Target, a histone deacetylase interacting domain-containing protein from Basidiomycota (possibly a single domain): MATLNVKDALSYLDQVKVQFAEHPDVYNRFLDIMKDFKSQTIDTPGVIERVSTLFRGHPSLIQGFNTFLPPGYRIERPAALASPAQSTG

Starting antibody Fv: VH: QVQLQQPGAELVRPGASVKLSCKASGYTFTKFYINWFKQRPDQGLEWIGRIDADKGNTHYNQKFKDKAILTVDRSSSTAYMQLSSLTSEDSAVYYCTRQPPKDFLEDYFDYWGQGTSVTVSS VL: DVVMTQTPLSLPVSLGDQASISCRSSQTGFYMFRLLLFHWYLQKPGQSPKLLIYKTLFRRSGVPDRFSGSGSGTDFTLKISRVEAEDLGVYFCSQAGTGPPTFGGGTKLEIK

Co-folded model of the target and the binder:
Amino acid sequence: MATLNVKDALSYLDQVKVQFAEHPDVYNRFLDIMKDFKSQTIDTPGVIERVSTLFRGHPSLIQGFNTFLPPGYRIERPAALASPAQSTG
Amino acid sequence: QVQLQQPGAELVRPGASVKLSCKASGYTFTKFYINWFKQRPDQGLEWIGRIDADKGNTHYNQKFKDKAILTVDRSSSTAYMQLSSLTSEDSAVYYCTRQPPKDFLEDYFDYWGQGTSVTVSS
Amino acid sequence: DVVMTQTPLSLPVSLGDQASISCRSSQTGFYMFRLLLFHWYLQKPGQSPKLLIYKTLFRRSGVPDRFSGSGSGTDFTLKISRVEAEDLGVYFCSQAGTGPPTFGGGTKLEIK
Repeated sequence: MATLNVKDALSYLDQVKVQFAEHPDVYNRFLDIMKDFKSQTIDTPGVIERVSTLFRGHPSLIQGFNTFLPPGYRIERPAALASPAQSTG
Repeated sequence: QVQLQQPGAELVRPGASVKLSCKASGYTFTKFYINWFKQRPDQGLEWIGRIDADKGNTHYNQKFKDKAILTVDRSSSTAYMQLSSLTSEDSAVYYCTRQPPKDFLEDYFDYWGQGTSVTVSS
Repeated sequence: DVVMTQTPLSLPVSLGDQASISCRSSQTGFYMFRLLLFHWYLQKPGQSPKLLIYKTLFRRSGVPDRFSGSGSGTDFTLKISRVEAEDLGVYFCSQAGTGPPTFGGGTKLEIK
């Protein structure tokens, strides 16, 4: 379990921006989810739900996002998951 | 040269209201947020709220929702904070600050006014 | 609200000493943004606070390289390699990861 640093966070944000360069509306929706979290409009389970929907079909972005979640919070793949109840597969 | 100009002191009576000003210069006022902070020696820095200098929409710390009202006058590049129903607990130094609005990650406060010392005294 | 716990409250030094100030966040949530939403401010006597280090490790323009920031998880550190007289004052850590921005209680860097 590598210790996350500032450069890892910035690199991930750039990865998302590049992945959706042809669909800037998707990148802007990602930023809106993060803004809603900061403003307390949504909580961590709410972020997980919205990000999993937004990045459906992009497992590398989901895997990258999971590295920034606290223990016990993961965006999981479908059914037969052993994750905590707040995950929705 | 970015500058946020605040009056140095205000002496007010309990129960009154005061309107504190923050005059911005040296940058495009409507492109940034203005945040307000309260500082008391025994309680450090407390965030009161923020206002979008372009749109005028506000976000308040719930603790100050019934105490403070934030406004802007875009024509004079001036932000205001009105504090109501003043008590001795409102005696503090109040700062206005500029916040870059580039994206949600630009939430540090890069320029600060000199602060207004508010004294609530009977 | 997220509580930022600074230690020490007072840090007496001689000029030229190393200084180290710690800050711990009570937030255990979304790690990506905690590191990017953590900042340091310096308030010199009689002045308003000034941004010193943003996003854990980036010095504001004009801040000497004797200042360095680091952090992981919920623990953040500001180091001064050789304290100079202009460095004296109260240091505040801050976070804006969720809810209202909050500040540590401050660390007063002062001469022995």

The site is a largely hydrophobic surface formed by helices and adjoining loops. Antibody residues carry the prefix HC (heavy chain) or LC (light chain) and are numbered sequentially along each chain; unprefixed residues belong to the target. At the start, CDR-L1 covers Leu4, Ala9, Met34, Phe37, Phe65 and Phe68, CDR-L2 rests on Val6 and Leu10, and both CDR-H3 and CDR-L3 reach Lys38.

All structures and binding outcomes here are computer predictions, not measurements. Each variant is built on, and compared with, the current lead, initially the starting Fv.

## Variant 1

LC Tyr31Lys + Leu57Tyr + Ala96Val + Gly99Asn is predicted to impair binding severely. In the lead, LC Tyr31 packs against Leu4 and Phe68, LC Leu57 touches Val6, and LC Gly99 shares a main-chain hydrogen bond with Lys38. The variant has no reliable pose. A charge beside hydrophobic residues may be costly, but the four changes cannot be separated.

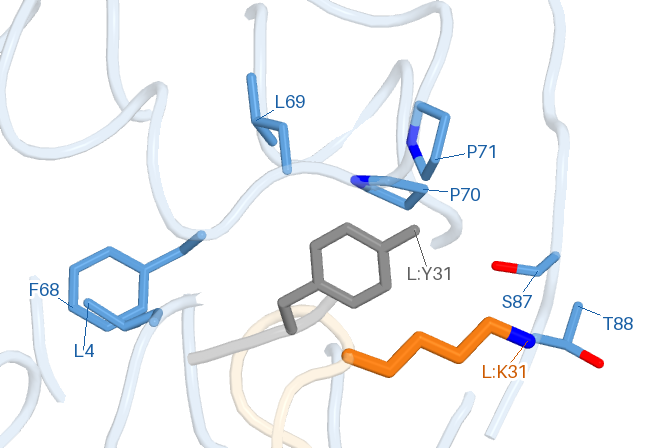
LC Tyr31Lys near Leu4 and Phe68, with the old side chain gray, the new one orange and target residues blue. Dashes in these pictures mark polar contacts in a single prediction; the text counts only contacts that most of the models share.

## Variant 2

With LC Phe30Leu + Tyr31Leu + Met32Leu + Leu36Phe, predicted affinity is lower. The original residues form a broad hydrophobic patch spanning Leu4 to Leu13, Met34, Phe37 and Phe68. The replacements are also hydrophobic, which suggests that shape matters, although the pose is too uncertain to locate the problem.

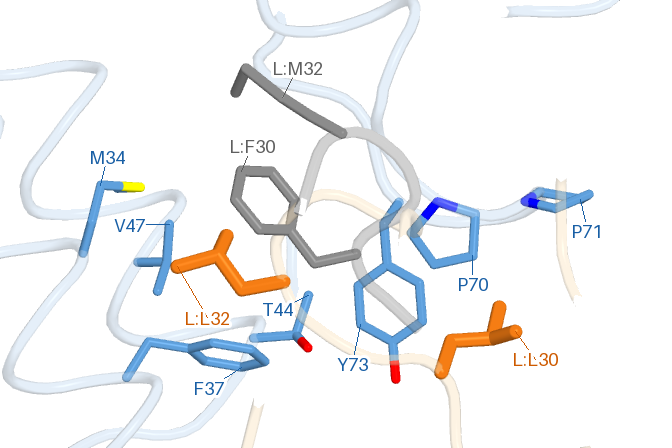
LC Met32Leu and Phe30Leu, overlaid on the lead's pose, near Met34, Phe37 and Val47.

## Variant 3

HC Asp107Glu and LC Gly29Asn + Phe30Leu + Tyr31Gly are predicted to be highly damaging. HC Asp107 forms a salt bridge with Lys38 in the lead, while LC Phe30 and LC Tyr31 both lie against Phe68. Removing two rings and altering the loop's flexibility may undermine that packing, but again no dependable pose emerges.

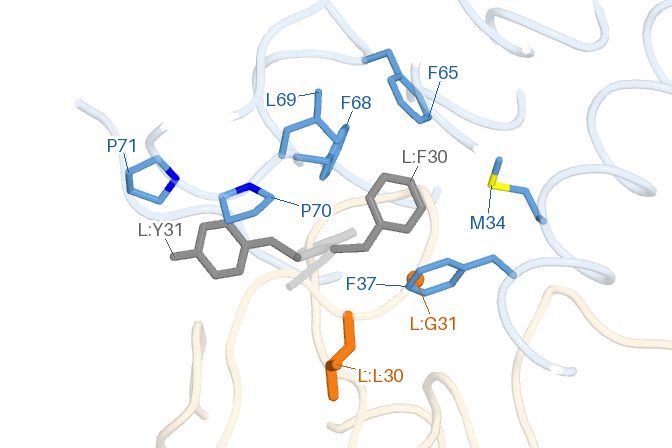
LC Phe30Leu and Tyr31Gly, superimposed on the lead's pose, near Phe37, Phe65 and Phe68.

## Variant 4

LC Gly29Val + Phe58Tyr is expected to hurt binding. LC Val29 only grazes Phe37, and LC Tyr58 loosens the contact that phenylalanine made with Val6 and Leu10. Elsewhere, LC Phe33 replaces LC Met32 against Leu13, and LC Gly99 loses its hydrogen bond to Lys38, so the cost may extend beyond the changed positions.

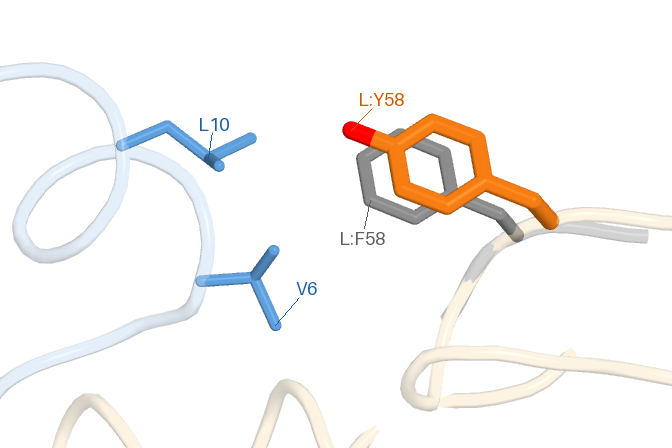
LC Phe58Tyr beside Val6 and Leu10.

## Variant 5

LC Leu37Phe + Ala96Asn is predicted to improve binding. LC Phe37 packs on Lys38 as leucine did; a lysine's hydrocarbon stem can suit an aromatic face. Position 96, formerly barely in contact, now makes a backbone hydrogen bond to Lys38, and LC Tyr31 gains a bond to the Leu4 backbone.

These gains apparently outweigh the loss of the HC Asp107 salt bridge and of HC Phe104's contact with target Leu31 and hydrogen bond to Lys38. The variant becomes the current lead.

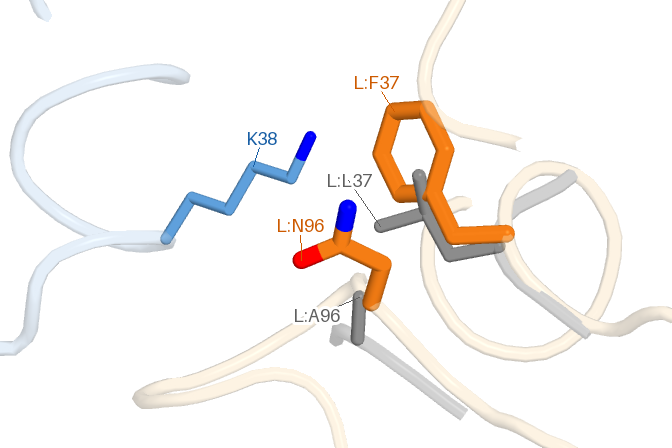
LC Leu37Phe and Ala96Asn around Lys38.

## Variant 6

Predicted affinity falls with LC Gly29Val + Met32Leu. LC Val29 now packs on target Phe37, but LC Leu32 gives up Tyr12 and Leu13, touching Asn5 and Phe68. LC Tyr31 loses its packing and hydrogen bond with Leu4, and LC Phe30 leaves Leu69. The new contacts seem not to repay this disturbance of CDR-L1.

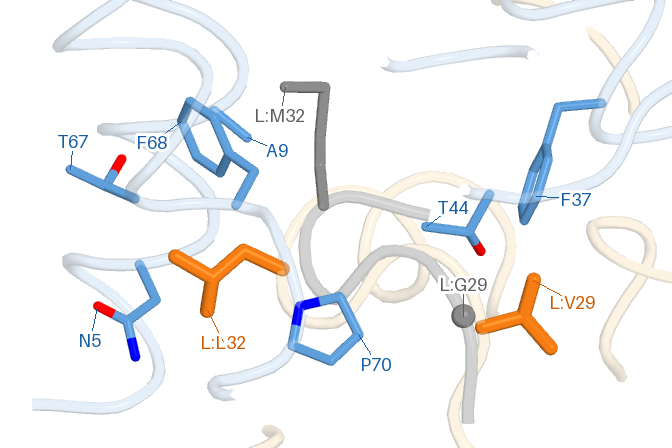
LC Met32Leu and Gly29Val with Asn5, Phe37 and Phe68.

## Variant 7

LC Tyr31Asn + Asn96Gly is predicted to impair binding sharply. LC Asn31 loses tyrosine's interactions with Leu4 and Phe68, the pose shifts, and LC Phe30 leaves target Phe37, Val47 and Phe65. Because LC Gly96 keeps the backbone bond to Lys38, losing a large hydrophobic side chain at LC 31 is the likelier cause.

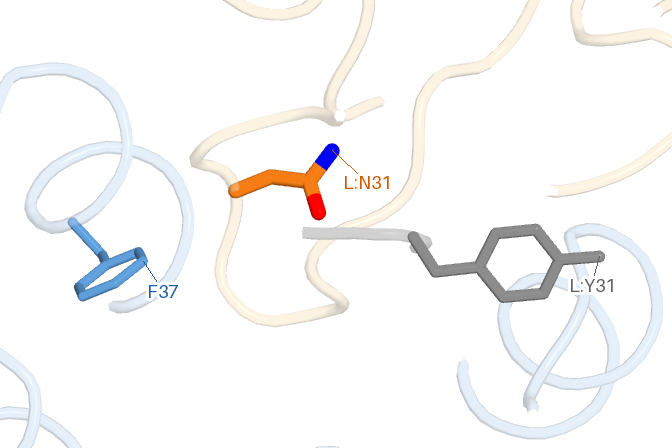
LC Tyr31Asn near target Phe37, with the lead overlaid on the new pose.

## Variant 8

LC Tyr31Leu + Thr98Arg is predicted to be advantageous. LC Leu31 forfeits the hydrogen bond to Leu4 but packs on Leu4 and Phe68 and preserves the main-chain bond with Phe68. Where threonine touched only Gln40, LC Arg98 also packs on target Phe37 and hydrogen-bonds to the backbones of that residue and Ile42.

Arginine's reach and multiple donors suit backbone carbonyls and plausibly explain the gain, despite LC Phe37 leaving Lys38. Both changes pass into the new lead.

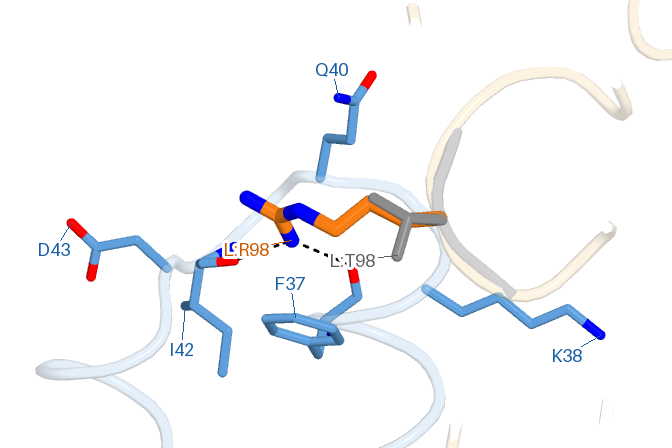
LC Thr98Arg among target Phe37, Gln40 and Ile42.

## Variant 9

The pair LC Met32Leu + Arg98Gln is expected to hurt. LC Leu32 keeps Ala9 and Phe68 but loses Tyr12 and Leu13. The shorter, neutral LC Gln98 merely brushes Lys38, abandoning arginine's hydrogen bonds. The HC Asp107 salt bridge returns, apparently without making up the difference.

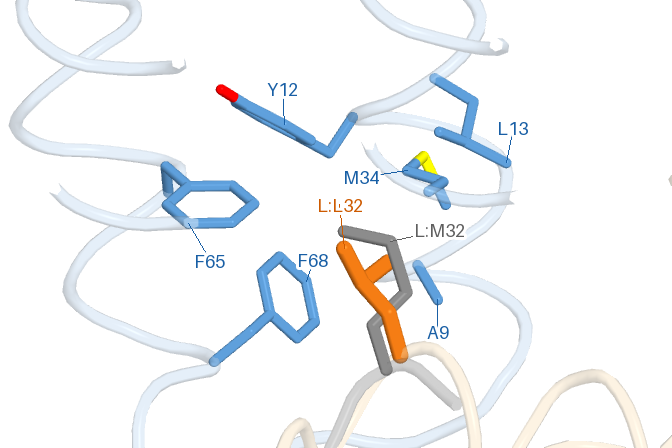
LC Met32Leu near Ala9, Tyr12, Leu13 and Phe68.

## Variant 10

For HC Phe104Gln and LC Phe30Leu + Gly97Asp + Arg98Phe, predicted affinity is lower. HC Gln104 loses the packing on Met34 and Lys35, LC Leu30 no longer reaches Thr44 or Phe65, and LC Asp97 adds little contact. LC Phe98 still packs on target Phe37 and Gln40, but its ring cannot replace arginine's hydrogen bonds. Several of these losses may contribute.

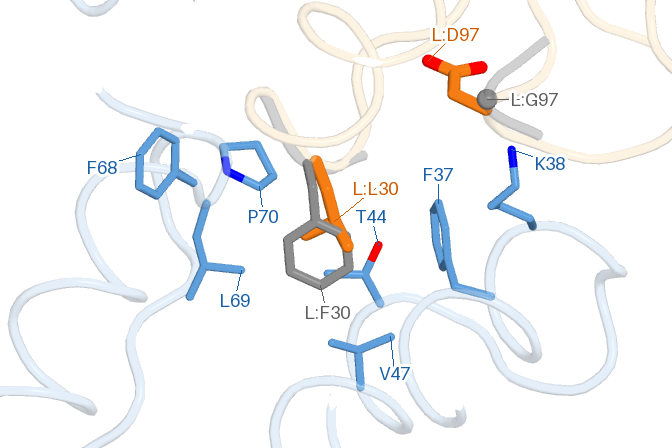
LC Phe30Leu and Gly97Asp with target Phe37, Lys38, Thr44 and Val47.

## Variant 11

LC Gly29Phe + Arg98Lys is predicted to be very damaging. LC Lys98 retains the positive charge but packs only on Gln40, without the backbone bonds, suggesting that the guanidinium group's geometry matters beyond its charge. LC Phe29 adds bulk while scarcely touching the target and may share the blame.

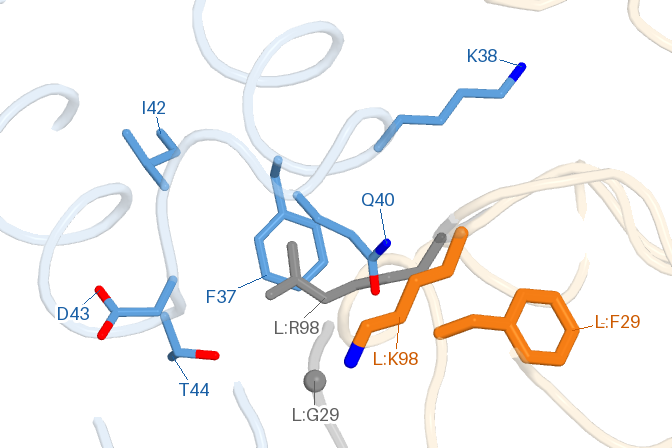
LC Arg98Lys and Gly29Phe near target Phe37, Gln40 and Ile42.

## Variant 12

Predicted affinity drops steeply with HC Phe104Asp and LC Leu31Ile + Phe58Leu + Gly97Arg. LC Ile31 preserves leucine's contacts, and LC Arg97 hardly engages the target. However, HC Asp104 loses the packing on Met34 and Lys35, and LC Leu58 disengages from Val6, Lys7 and Leu10. Contacts with Leu13 also thin out. Losing rings on two separate helices is a plausible explanation.

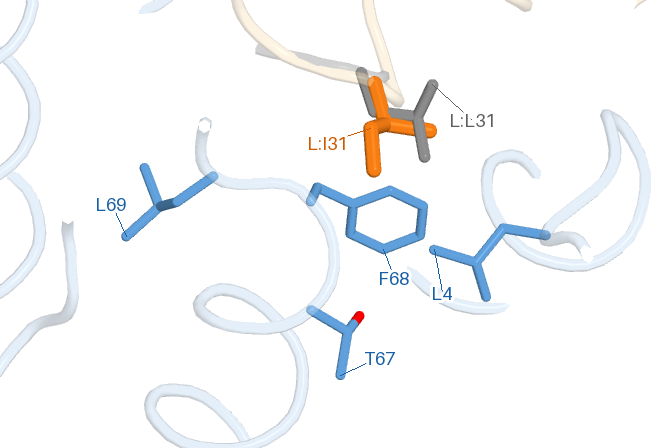
LC Leu31Ile beside Leu4 and Phe68.

## Variant 13

HC Phe104Leu and LC Arg98Ile are predicted to impair binding. HC Leu104 actually broadens its packing, adding target Leu31 and Lys38. LC Ile98 stays against target Phe37 and Gln40 but has no side-chain donors, making the lost hydrogen bonds the more likely cause.

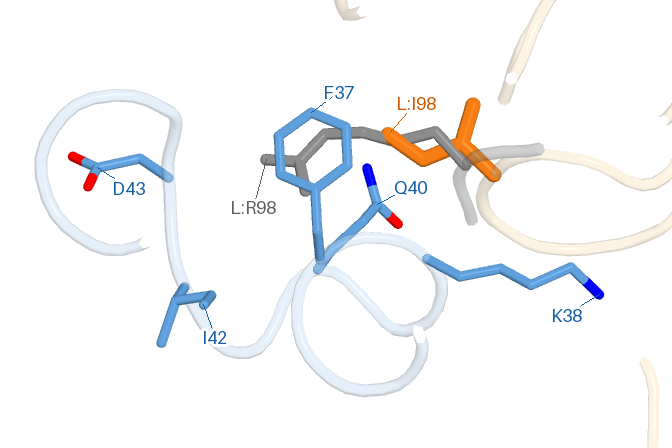
LC Arg98Ile with target Phe37, Gln40 and Ile42.

## Variant 14

LC Lys55Met + Phe58Asp + Gly97Tyr + Arg98Tyr is expected to hurt binding. LC Met55 gains packing on Leu10, but LC Asp58, a charge facing a mostly hydrophobic surface, makes no lasting contact. LC Tyr97 barely engages, and LC Tyr98 packs without reproducing arginine's bonds. The losses at 58 and 98 probably dominate.

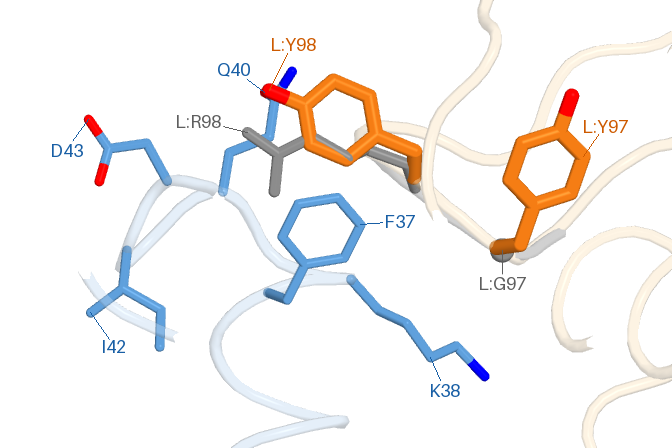
LC Arg98Tyr and Gly97Tyr near target Phe37, Lys38 and Gln40.

## Variant 15

With LC Phe30Ser + Met32Leu + Thr56Val + Phe58Tyr, predicted affinity is higher. LC Ser30 surrenders the ring's extensive packing, while LC Leu32 trades Tyr12 and Leu13 for Phe65. LC Val56 packs on Val6, which threonine did not hold, and LC Tyr58 keeps Lys7 and Leu10. LC Leu36 moves from Val6 to Leu13, and HC Phe104 and LC Phe37 both gain Lys38.

LC Met32Leu and Phe58Tyr appeared earlier in unfavorable combinations, so their value may depend on their neighbors. Perhaps the small serine lets the loop settle differently while other residues cover the vacated helix surface. All four changes enter the current lead.

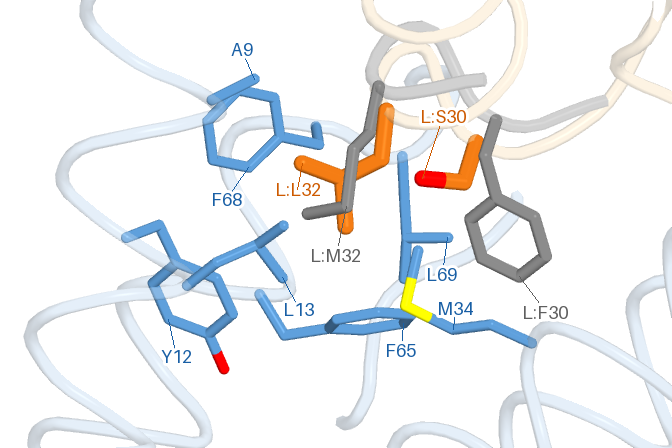
LC Met32Leu and Phe30Ser near Ala9, Phe65 and Phe68.

## Variant 16

HC Phe104Asn and LC Ser30Phe are predicted to be damaging. LC Phe30 regains target Phe37, Thr44, Val47, Phe65 and Leu69, but LC Leu32 loses Phe65. HC Asn104 gives up the ring's packing along target Leu31, Met34, Lys35 and Lys38. That loss could explain the result, so the comparison does not establish that serine is preferable at LC 30.

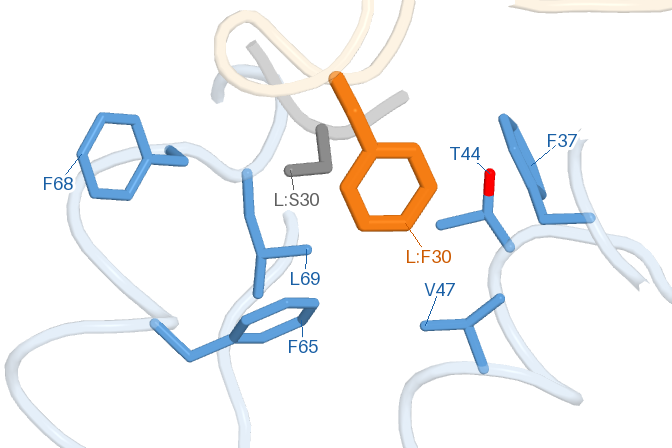
LC Ser30Phe among target Phe37, Thr44, Val47, Phe65 and Leu69.

## What the target favors

Variant 15 is the best design overall, with a confidently modelled interface and predicted binding far better than that of the starting Fv. It carries LC Phe30Ser + Tyr31Leu + Met32Leu + Leu37Phe + Thr56Val + Phe58Tyr + Ala96Asn + Thr98Arg, with the heavy chain unchanged.

Final sequence: VH: QVQLQQPGAELVRPGASVKLSCKASGYTFTKFYINWFKQRPDQGLEWIGRIDADKGNTHYNQKFKDKAILTVDRSSSTAYMQLSSLTSEDSAVYYCTRQPPKDFLEDYFDYWGQGTSVTVSS VL: DVVMTQTPLSLPVSLGDQASISCRSSQTGSLLFRLLFFHWYLQKPGQSPKLLIYKVLYRRSGVPDRFSGSGSGTDFTLKISRVEAEDLGVYFCSQNGRGPPTFGGGTKLEIK

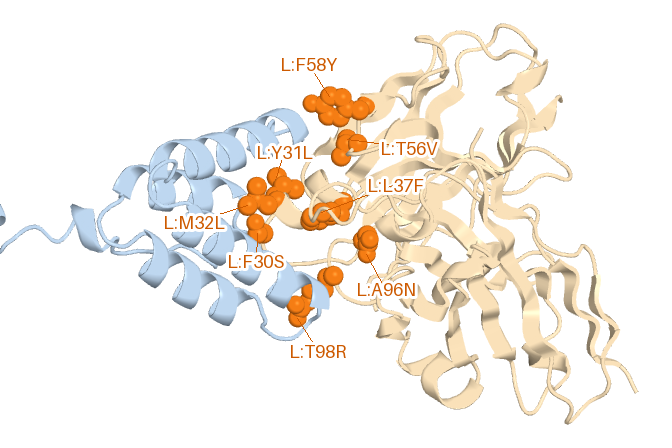
The final complex, with the target pale blue, the binder pale orange and side chains that differ from the start as orange spheres.

The predictions favor broad hydrophobic coverage, although no change was tested alone. LC 31 suits a sizeable hydrophobic residue that meets Leu4 and keeps its main-chain bond with Phe68. Leucines at LC 32, LC 36 and HC 105 cover Ala9, Leu10, Leu13, Phe65 and Phe68. Val6 takes aliphatic side chains from LC 35, 56 and 57, while LC 58 favors a ring against Lys7 and Leu10. Phenylalanines at HC 104, LC 33 and LC 37 cover the stretch from target Leu31 to Lys38. LC 30 can be small when its neighbors change with it.

The favored polar contacts involve backbone atoms. Arginine at LC 98 bonds to the main chain of target Phe37 and Ile42, and every variant replacing it has lower predicted affinity. LC 96 and LC 99 secure Lys38 through backbone hydrogen bonds, whereas the HC Asp107 salt bridge appears dispensable.

The predictions discourage polar or charged replacements at HC 104, lysine, asparagine or glycine at LC 31, losing the ring at LC 58, and replacing the glycines at LC 29 and LC 97 with larger residues.